# Nanobody variants against bacterial holo-[acyl-carrier-protein] synthase

Target, holo-[acyl-carrier-protein] synthase: MLHCGVDIVEIERVRRCLENPRFLARCFTEGERALLASRRHPAETAAGIWAAKEAFVKALGTGFRGVGFQDISVLRDRRGKPVLSLSPRAQALAGGGAIDVSISHDRTQAVAFVVML

Starting nanobody, numbered sequentially along the chain: EVQLLESGGGLVQPGGSLRLSCAASGFTFDDYGMSWVRQAPGKGPEWVSGINPDGRYKYYADSVKGRFTISRDNSKNTLYLQMNSLRAEDTAVYYCARISNSNRRGYYDYRGQGTLVTVSS

Structure prediction before any mutation:
Amino acid sequence: MLHCGVDIVEIERVRRCLENPRFLARCFTEGERALLASRRHPAETAAGIWAAKEAFVKALGTGFRGVGFQDISVLRDRRGKPVLSLSPRAQALAGGGAIDVSISHDRTQAVAFVVML
Amino acid sequence: EVQLLESGGGLVQPGGSLRLSCAASGFTFDDYGMSWVRQAPGKGPEWVSGINPDGRYKYYADSVKGRFTISRDNSKNTLYLQMNSLRAEDTAVYYCARISNSNRRGYYDYRGQGTLVTVSS
Repeated sequence: MLHCGVDIVEIERVRRCLENPRFLARCFTEGERALLASRRHPAETAAGIWAAKEAFVKALGTGFRGVGFQDISVLRDRRGKPVLSLSPRAQALAGGGAIDVSISHDRTQAVAFVVML
Repeated sequence: EVQLLESGGGLVQPGGSLRLSCAASGFTFDDYGMSWVRQAPGKGPEWVSGINPDGRYKYYADSVKGRFTISRDNSKNTLYLQMNSLRAEDTAVYYCARISNSNRRGYYDYRGQGTLVTVSS
């Protein structure tokens, strides 16, 4: 059964939160925080990560009940493309099928799309 | 040639402080995010902290948050790590690492030789 989710996030809302250490610790994994450090302007990347986590949860159909922000890492592969890395708990809920994500943004918004087979 | 040279390590008692420095040369320092990575004996590398190219955004591993402070001085091409409230588990070789900006992946393309920090009674 094919499942999908999409989410749109305002970049400026996320930018304001990036200077809050508690927000960073609660909402981004250590791998994601390392990725954000590579960026002169991390807000677009952070908003894309946030949108991808929301889109993943929408594709699951469960909301964040049973899955937290720390259970989902939105990292990059060798080519710089976004990939989802899931905790054992999140992987169990998603099942054994293929999962993919795409992220895009303009000046003001980031959008992420997740597909599960 | 990219060079990263760490200094400031040493022996310190639990609860003590150290300040690490990393002198960078051979590249445009403020074009790159930087990280501290540490490796304890018999363990794999552990990310400690990161700082973006202009120094505005700072990031910490959960194990050091509230105790360590990363900073950079782009006019001096130097990265710093202020380590307070040190614990025995902070014992490691600390490496300064440059974060690649070429493929959006955020991996380290260069690191220095490291400086040893030993926290022991």

All structures and all gains or losses in binding were computed, and none was checked by experiment.

## 1. G33S

Binder G33 in CDR1, which only grazed target A37, was changed to serine. Predicted affinity fell sharply, and the mutation was dropped. The variant could not be placed reliably on the target. This position may have little room for a side chain, or the loop may need glycine's backbone freedom.

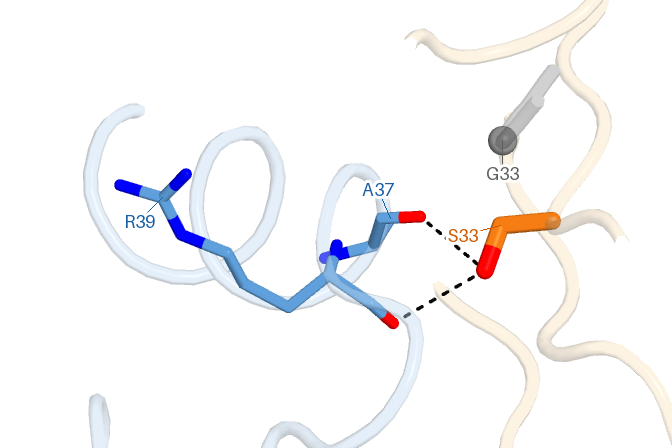
G33S near target A37 and R39, with the old residue in gray, the new side chain in orange and target residues in blue. In every panel, a dashed line is a polar contact in that particular model; only those that persist from model to model count as bonds in the text.

## 2. D31E and N52M

Binder D31 in CDR1 formed a salt bridge with target R40. N52 in CDR2 rested on target A37 and hydrogen-bonded to the backbone of target R39 and R40. Together, D31E and N52M were predicted to impair binding severely and were discarded. No dependable pose emerged. Glutamate retains the charge, but methionine cannot replace the amide's hydrogen bonds, a plausible cause that was not isolated.

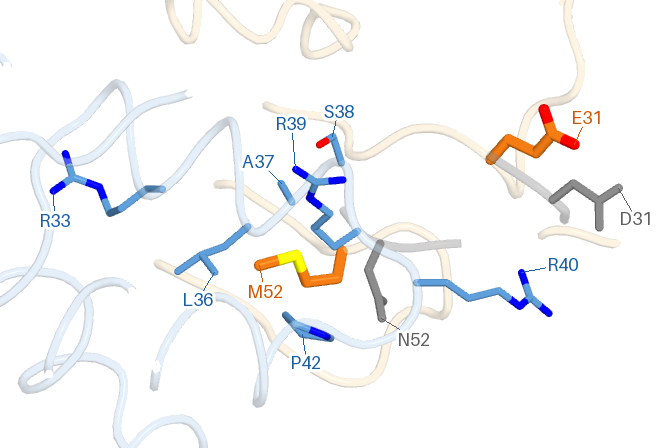
D31E and N52M beside target A37, R39 and R40.

## 3. Y59F and I99L

Binder Y59 in CDR2 lay against target L24, R33, L36 and A37, while I99 in CDR3 touched target A37 and S38. With Y59F and I99L, predicted affinity rose, making this the best design so far. Both new residues kept the same partners. Losing the hydroxyl may suit the largely nonpolar patch around position 59, although leucine's shape could also have helped.

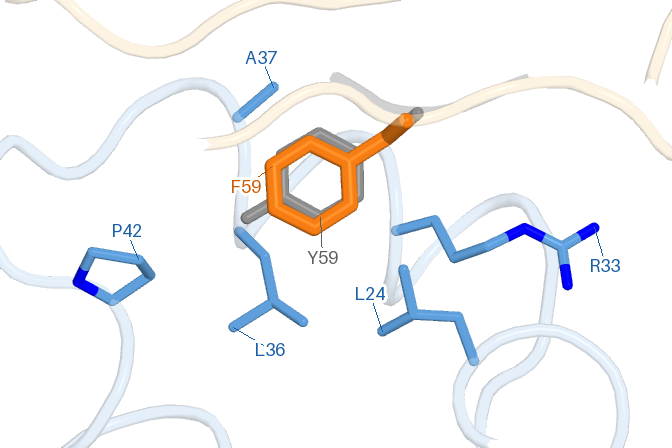
Y59F among target L24, R33, L36 and A37.

## 4. F59Y and R104L

F59Y returned the hydroxyl to the ring on the target's L24 patch. R104L replaced a CDR3 arginine that lay against target R78 and hydrogen-bonded to its backbone. The modelled interaction got weaker, so neither mutation was kept. Y59 had the same neighbours as F59, while L104 met target G80 instead of R78. The lost hydrogen bond, the hydroxyl or both may have been responsible.

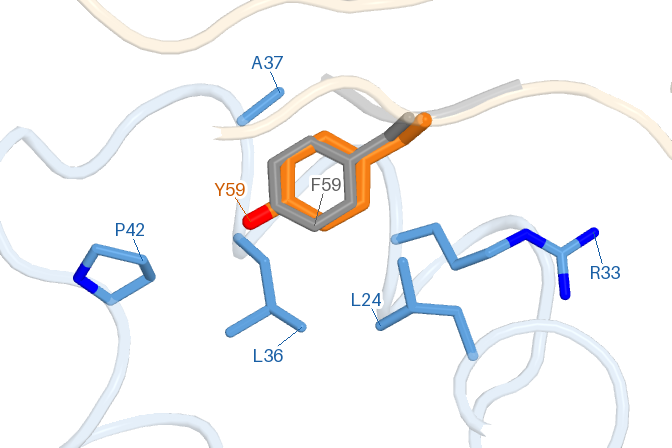
F59Y with target L24, R33, L36 and A37.

## 5. G33D and G50A

This variant gave side chains to two binder glycines: G33, at the edge of target A37 and S38, and G50 in CDR2, which brushed target A37. The modelled interface deteriorated badly, and both glycines stayed. There was no reliable pose to inspect. Crowding near target A37 would fit both this result and that of G33S.

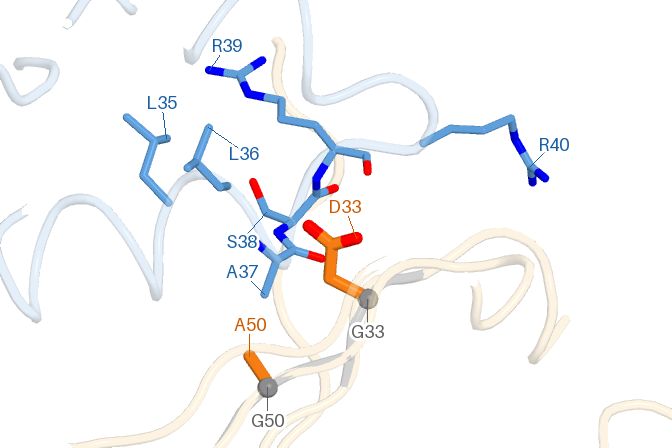
G33D and G50A laid onto the earlier design's pose, near target A37 and S38.

## 6. Y107L

Binder Y107 in CDR3, which had no consistent contact with the target, became leucine. The mutation was predicted to improve binding and joined the best design so far. L107 settled against target A34, suggesting that a branched aliphatic side chain fits this nonpolar helix surface better than a bulky phenol.

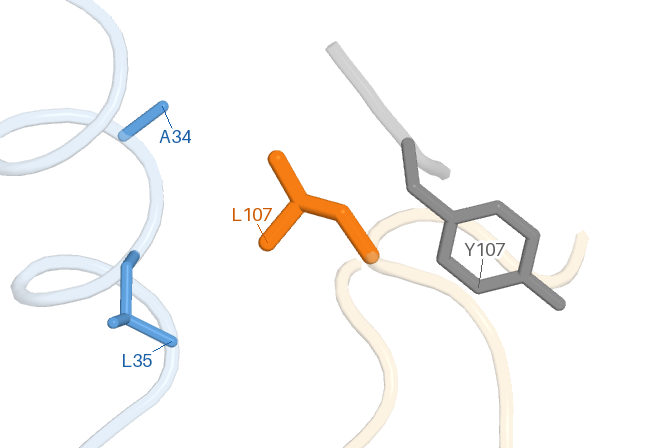
Y107L next to target A34 and L35.

## 7. Y57I and F59L

Two CDR2 rings became aliphatic: Y57, which contacted target L18, E19 and P42, and F59, which covered target L24, R33, L36 and A37. Predicted affinity fell steeply, and the pair was rejected. The binder had no convincing placement. The smaller side chains probably covered too little of this surface, though their separate effects are unknown.

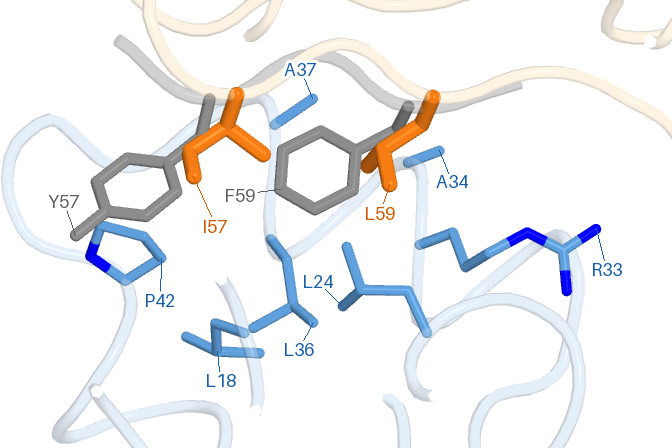
Y57I and F59L facing target L18, L24, L36 and P42.

## 8. G33Y and N52I

G33Y put a large ring where binder glycine had skimmed target A37 and S38. N52I removed the amide that bonded to the backbone of target R39 and R40. The modelled interaction became far weaker, and neither was retained. No trustworthy pose was found, consistent with crowding at 33, lost hydrogen bonds at 52, or both.

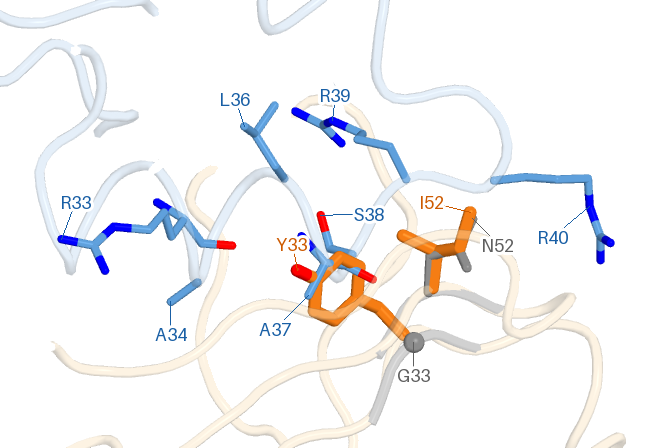
G33Y and N52I laid onto the earlier design's pose, with target A37, S38, R39 and R40.

## 9. N52Y and P53D

Binder N52 hydrogen-bonded to the target loop at R39 and R40, and binder P53 leaned on the same two residues. Changing them to tyrosine and aspartate was predicted to impair binding greatly, so both stayed as they were. The pose was uncertain. Aspartate might attract the target's arginines, but any such gain was apparently outweighed, perhaps by losing the compact amide and rigid proline.

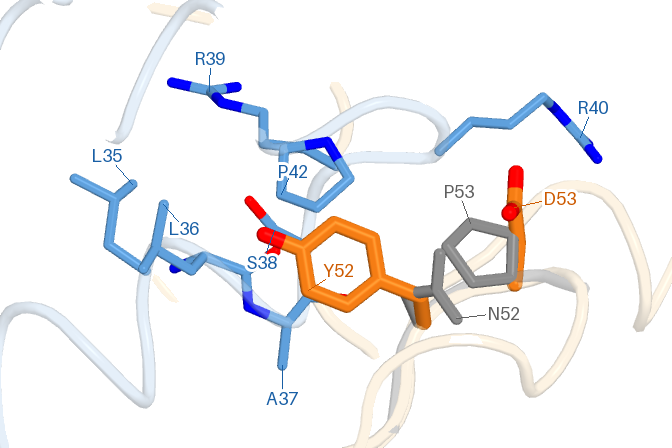
N52Y and P53D laid onto the earlier design's pose, beside target R39 and R40.

## 10. N103R

Binder N103 in CDR3 hydrogen-bonded to target R39 and sat against target G80, with a hydrogen bond between their backbones. With arginine there, predicted affinity was essentially unchanged, and N103 was retained. R103 formed a salt bridge with target E44 but approached the positive charge of target R39. The new attraction may have been offset by repulsion and the lost bonds.

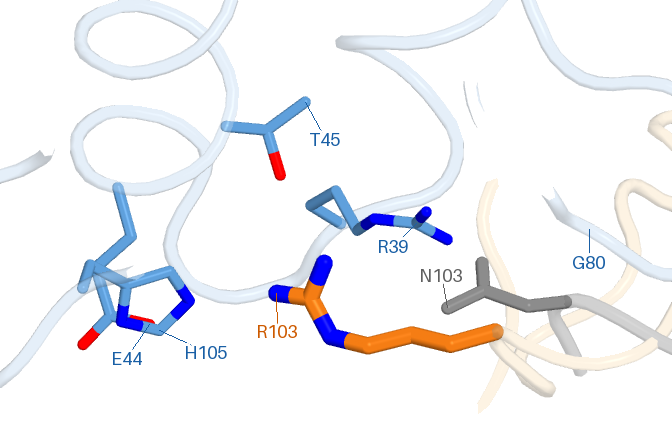
N103R near target R39, E44 and G80.

## 11. G50S and F59N

Small polar residues replaced binder G50, which grazed target A37, and F59, the ring on the target's L24 patch. The modelled interface deteriorated markedly, and the variant was set aside. S50 still only grazed target A37, and N59 merely brushed target R33. The binder shifted, separating its W47 from target R33 and A34 and its Y57 from target L18. The ring may help seat this whole face.

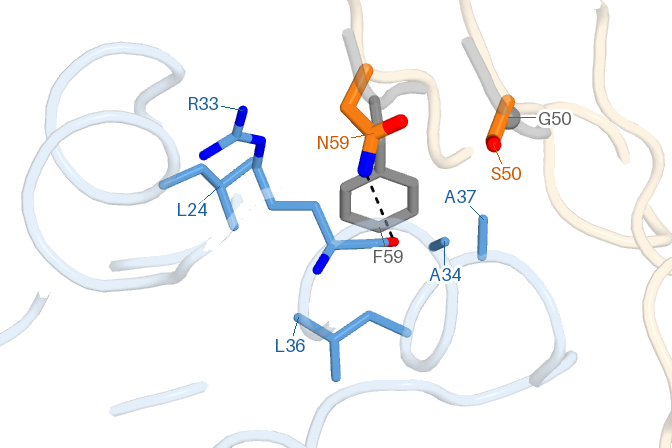
G50S and F59N with target L24, R33, L36 and A37.

## 12. I51W

Binder I51 in CDR2, in marginal contact with target A37, was enlarged to tryptophan. Predicted affinity fell, and the mutation was not kept. W51 was equally marginal, while binder P53 gained contact with target S38. These contacts do not explain the decline.

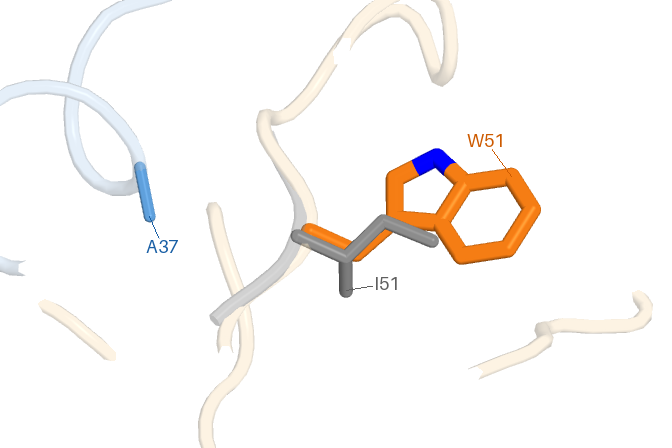
I51W near target A37.

## 13. G50Y and I51V

Binder G50 and I51, both just within reach of target A37, became tyrosine and valine. The modelled interaction got much weaker, and the variant was dropped. The binder adopted a different pose, with Y50 on target V6 and F113 and V51 making no lasting contact. A ring at 50 probably could not fit in the original arrangement.

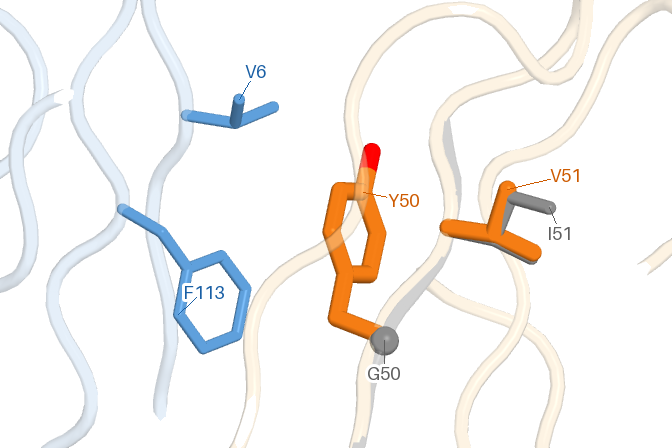
G50Y and I51V with target V6 and F113, the old binder laid onto the new pose.

## 14. I51V and G106P

I51V shortened the binder side chain that brushed target A37, and G106P replaced a CDR3 glycine with no stable target contact. The modelled interface improved, and both mutations entered the best design so far. Neither residue gained a partner, but binder N103 now lay against target R39 and R76 and hydrogen-bonded to the latter. Proline may have stiffened CDR3 in a useful shape, although its effect was not separated from valine's.

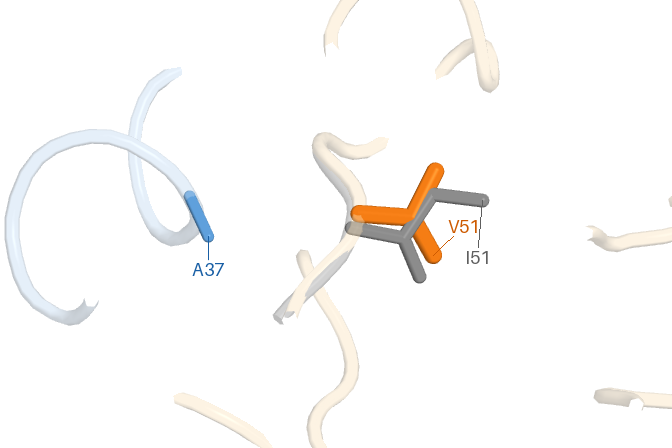
I51V beside target A37.

## 15. L107V

Binder L107, by now resting on target A34 and L35, was shortened to valine. This was predicted to impair binding, so leucine stayed. V107 made no persistent contact, and although binder P106 reached target L35, N103 lost its hold on target R39 and R76. Valine seems too short to brace the loop against the helix.

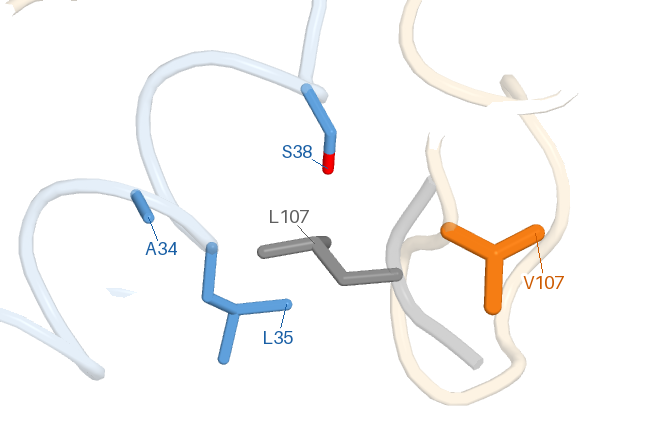
L107V with target A34, L35 and S38.

## 16. N101Y and S102E

Binder N101 and S102 in CDR3, each lightly touching target R39, became tyrosine and glutamate. A large fall in predicted affinity followed, and both were discarded. Y101 contacted target L35 and R76 and bonded to the latter's backbone, while E102 had no regular partner. In the framework, binder W47 lost target A34, and D62 lost its backbone hydrogen bond to target E30. The new CDR3 contacts may have come at the cost of the framework's seating.

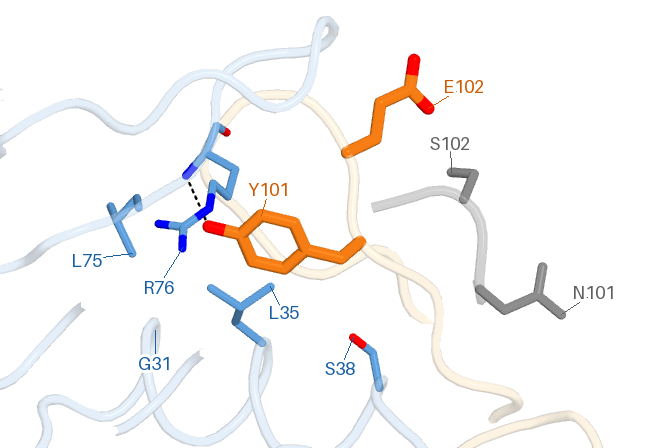
N101Y and S102E near target L35 and R76, the old binder laid onto the new pose.

## 17. F59L and S102G

F59L removed the binder's ring from target L24, R33, L36 and A37, and S102G trimmed a residue that skimmed target R39. The modelled interaction weakened greatly, and neither was carried forward. L59 no longer reached target L36. The G102 backbone hydrogen-bonded to target R39, but binder N103 lost target R39 and R76. Poorer coverage at 59 would also fit variant 7, though a looser CDR3 may have contributed.

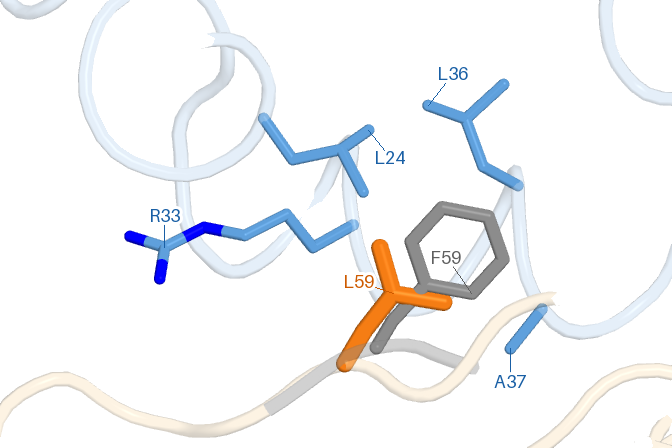
F59L among target L24, R33, L36 and A37.

## 18. R104P and L107G

Binder R104 lay along target R78, R79 and G80, and L107 covered target A34 and L35. With proline and glycine in their places, predicted affinity fell, and the variant was rejected. P104 kept only target R79 and G80, while G107 had no steady partner. Binder K65 gained target A25, but N103 again lost target R39 and R76. Reduced CDR3 packing is the likely cause.

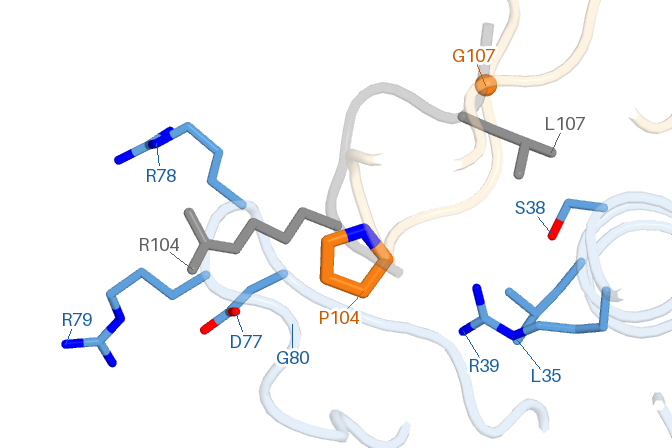
R104P and L107G with target L35, R78, R79 and G80.

## 19. N101D and L107Y

N101D added a negative charge where the binder grazed target R39, and L107Y replaced the leucine on target A34 and L35. The modelled interface deteriorated, and neither mutation was kept. D101 only brushed target S38 and R39, forming no salt bridge, and Y107 touched target L35 alone. Binder N103 lost its packing on target R39 and its bond to target R76, and R105 came off target R78. A poorer fit for tyrosine would agree with variant 6.

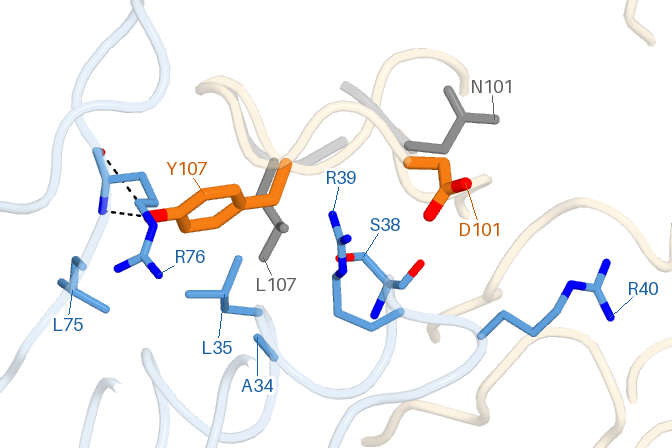
N101D and L107Y near target A34, L35, S38 and R39.

## The best design and what the target wants

The best design overall was variant 14, carrying I51V, Y59F, I99L, G106P and Y107L. Its predicted affinity was far higher than that of the starting nanobody, and its interface was modelled with confidence.

Final sequence: EVQLLESGGGLVQPGGSLRLSCAASGFTFDDYGMSWVRQAPGKGPEWVSGVNPDGRYKFYADSVKGRFTISRDNSKNTLYLQMNSLRAEDTAVYYCARLSNSNRRPLYDYRGQGTLVTVSS

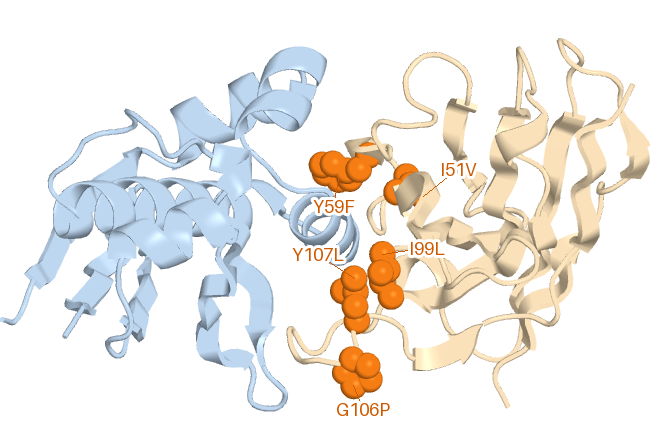
The whole final complex, with the target pale blue, the binder pale orange and side chains that differ from the start as orange spheres.

The predictions favored close nonpolar packing along the target helix around A34 to A37. Binder position 59 did best with an aromatic ring, probably phenylalanine, spanning target L24, R33, L36 and A37, although it was never changed alone. Leucine at 107, against target A34 and L35, was preferred to both tyrosine and valine in single mutations. Binder W47, Y57 and L99 completed this face.

Polar contacts flanked the packing in the final model. Binder N52, beside P53, bonded to the backbone of target R39 and R40, while binder D31, R56 and D62 formed salt bridges with target R40, E19 and R33, respectively. Binder N103 to R105 followed the target from R76 to G80, perhaps steadied by binder P106.

The predictions also favored keeping glycine at binder position 33 and, less certainly, at 50, both close to target A37. They argued against tryptophan at 51, and against combinations that replaced the amide at 52, removed the ring at 59 or cut back CDR3's packing.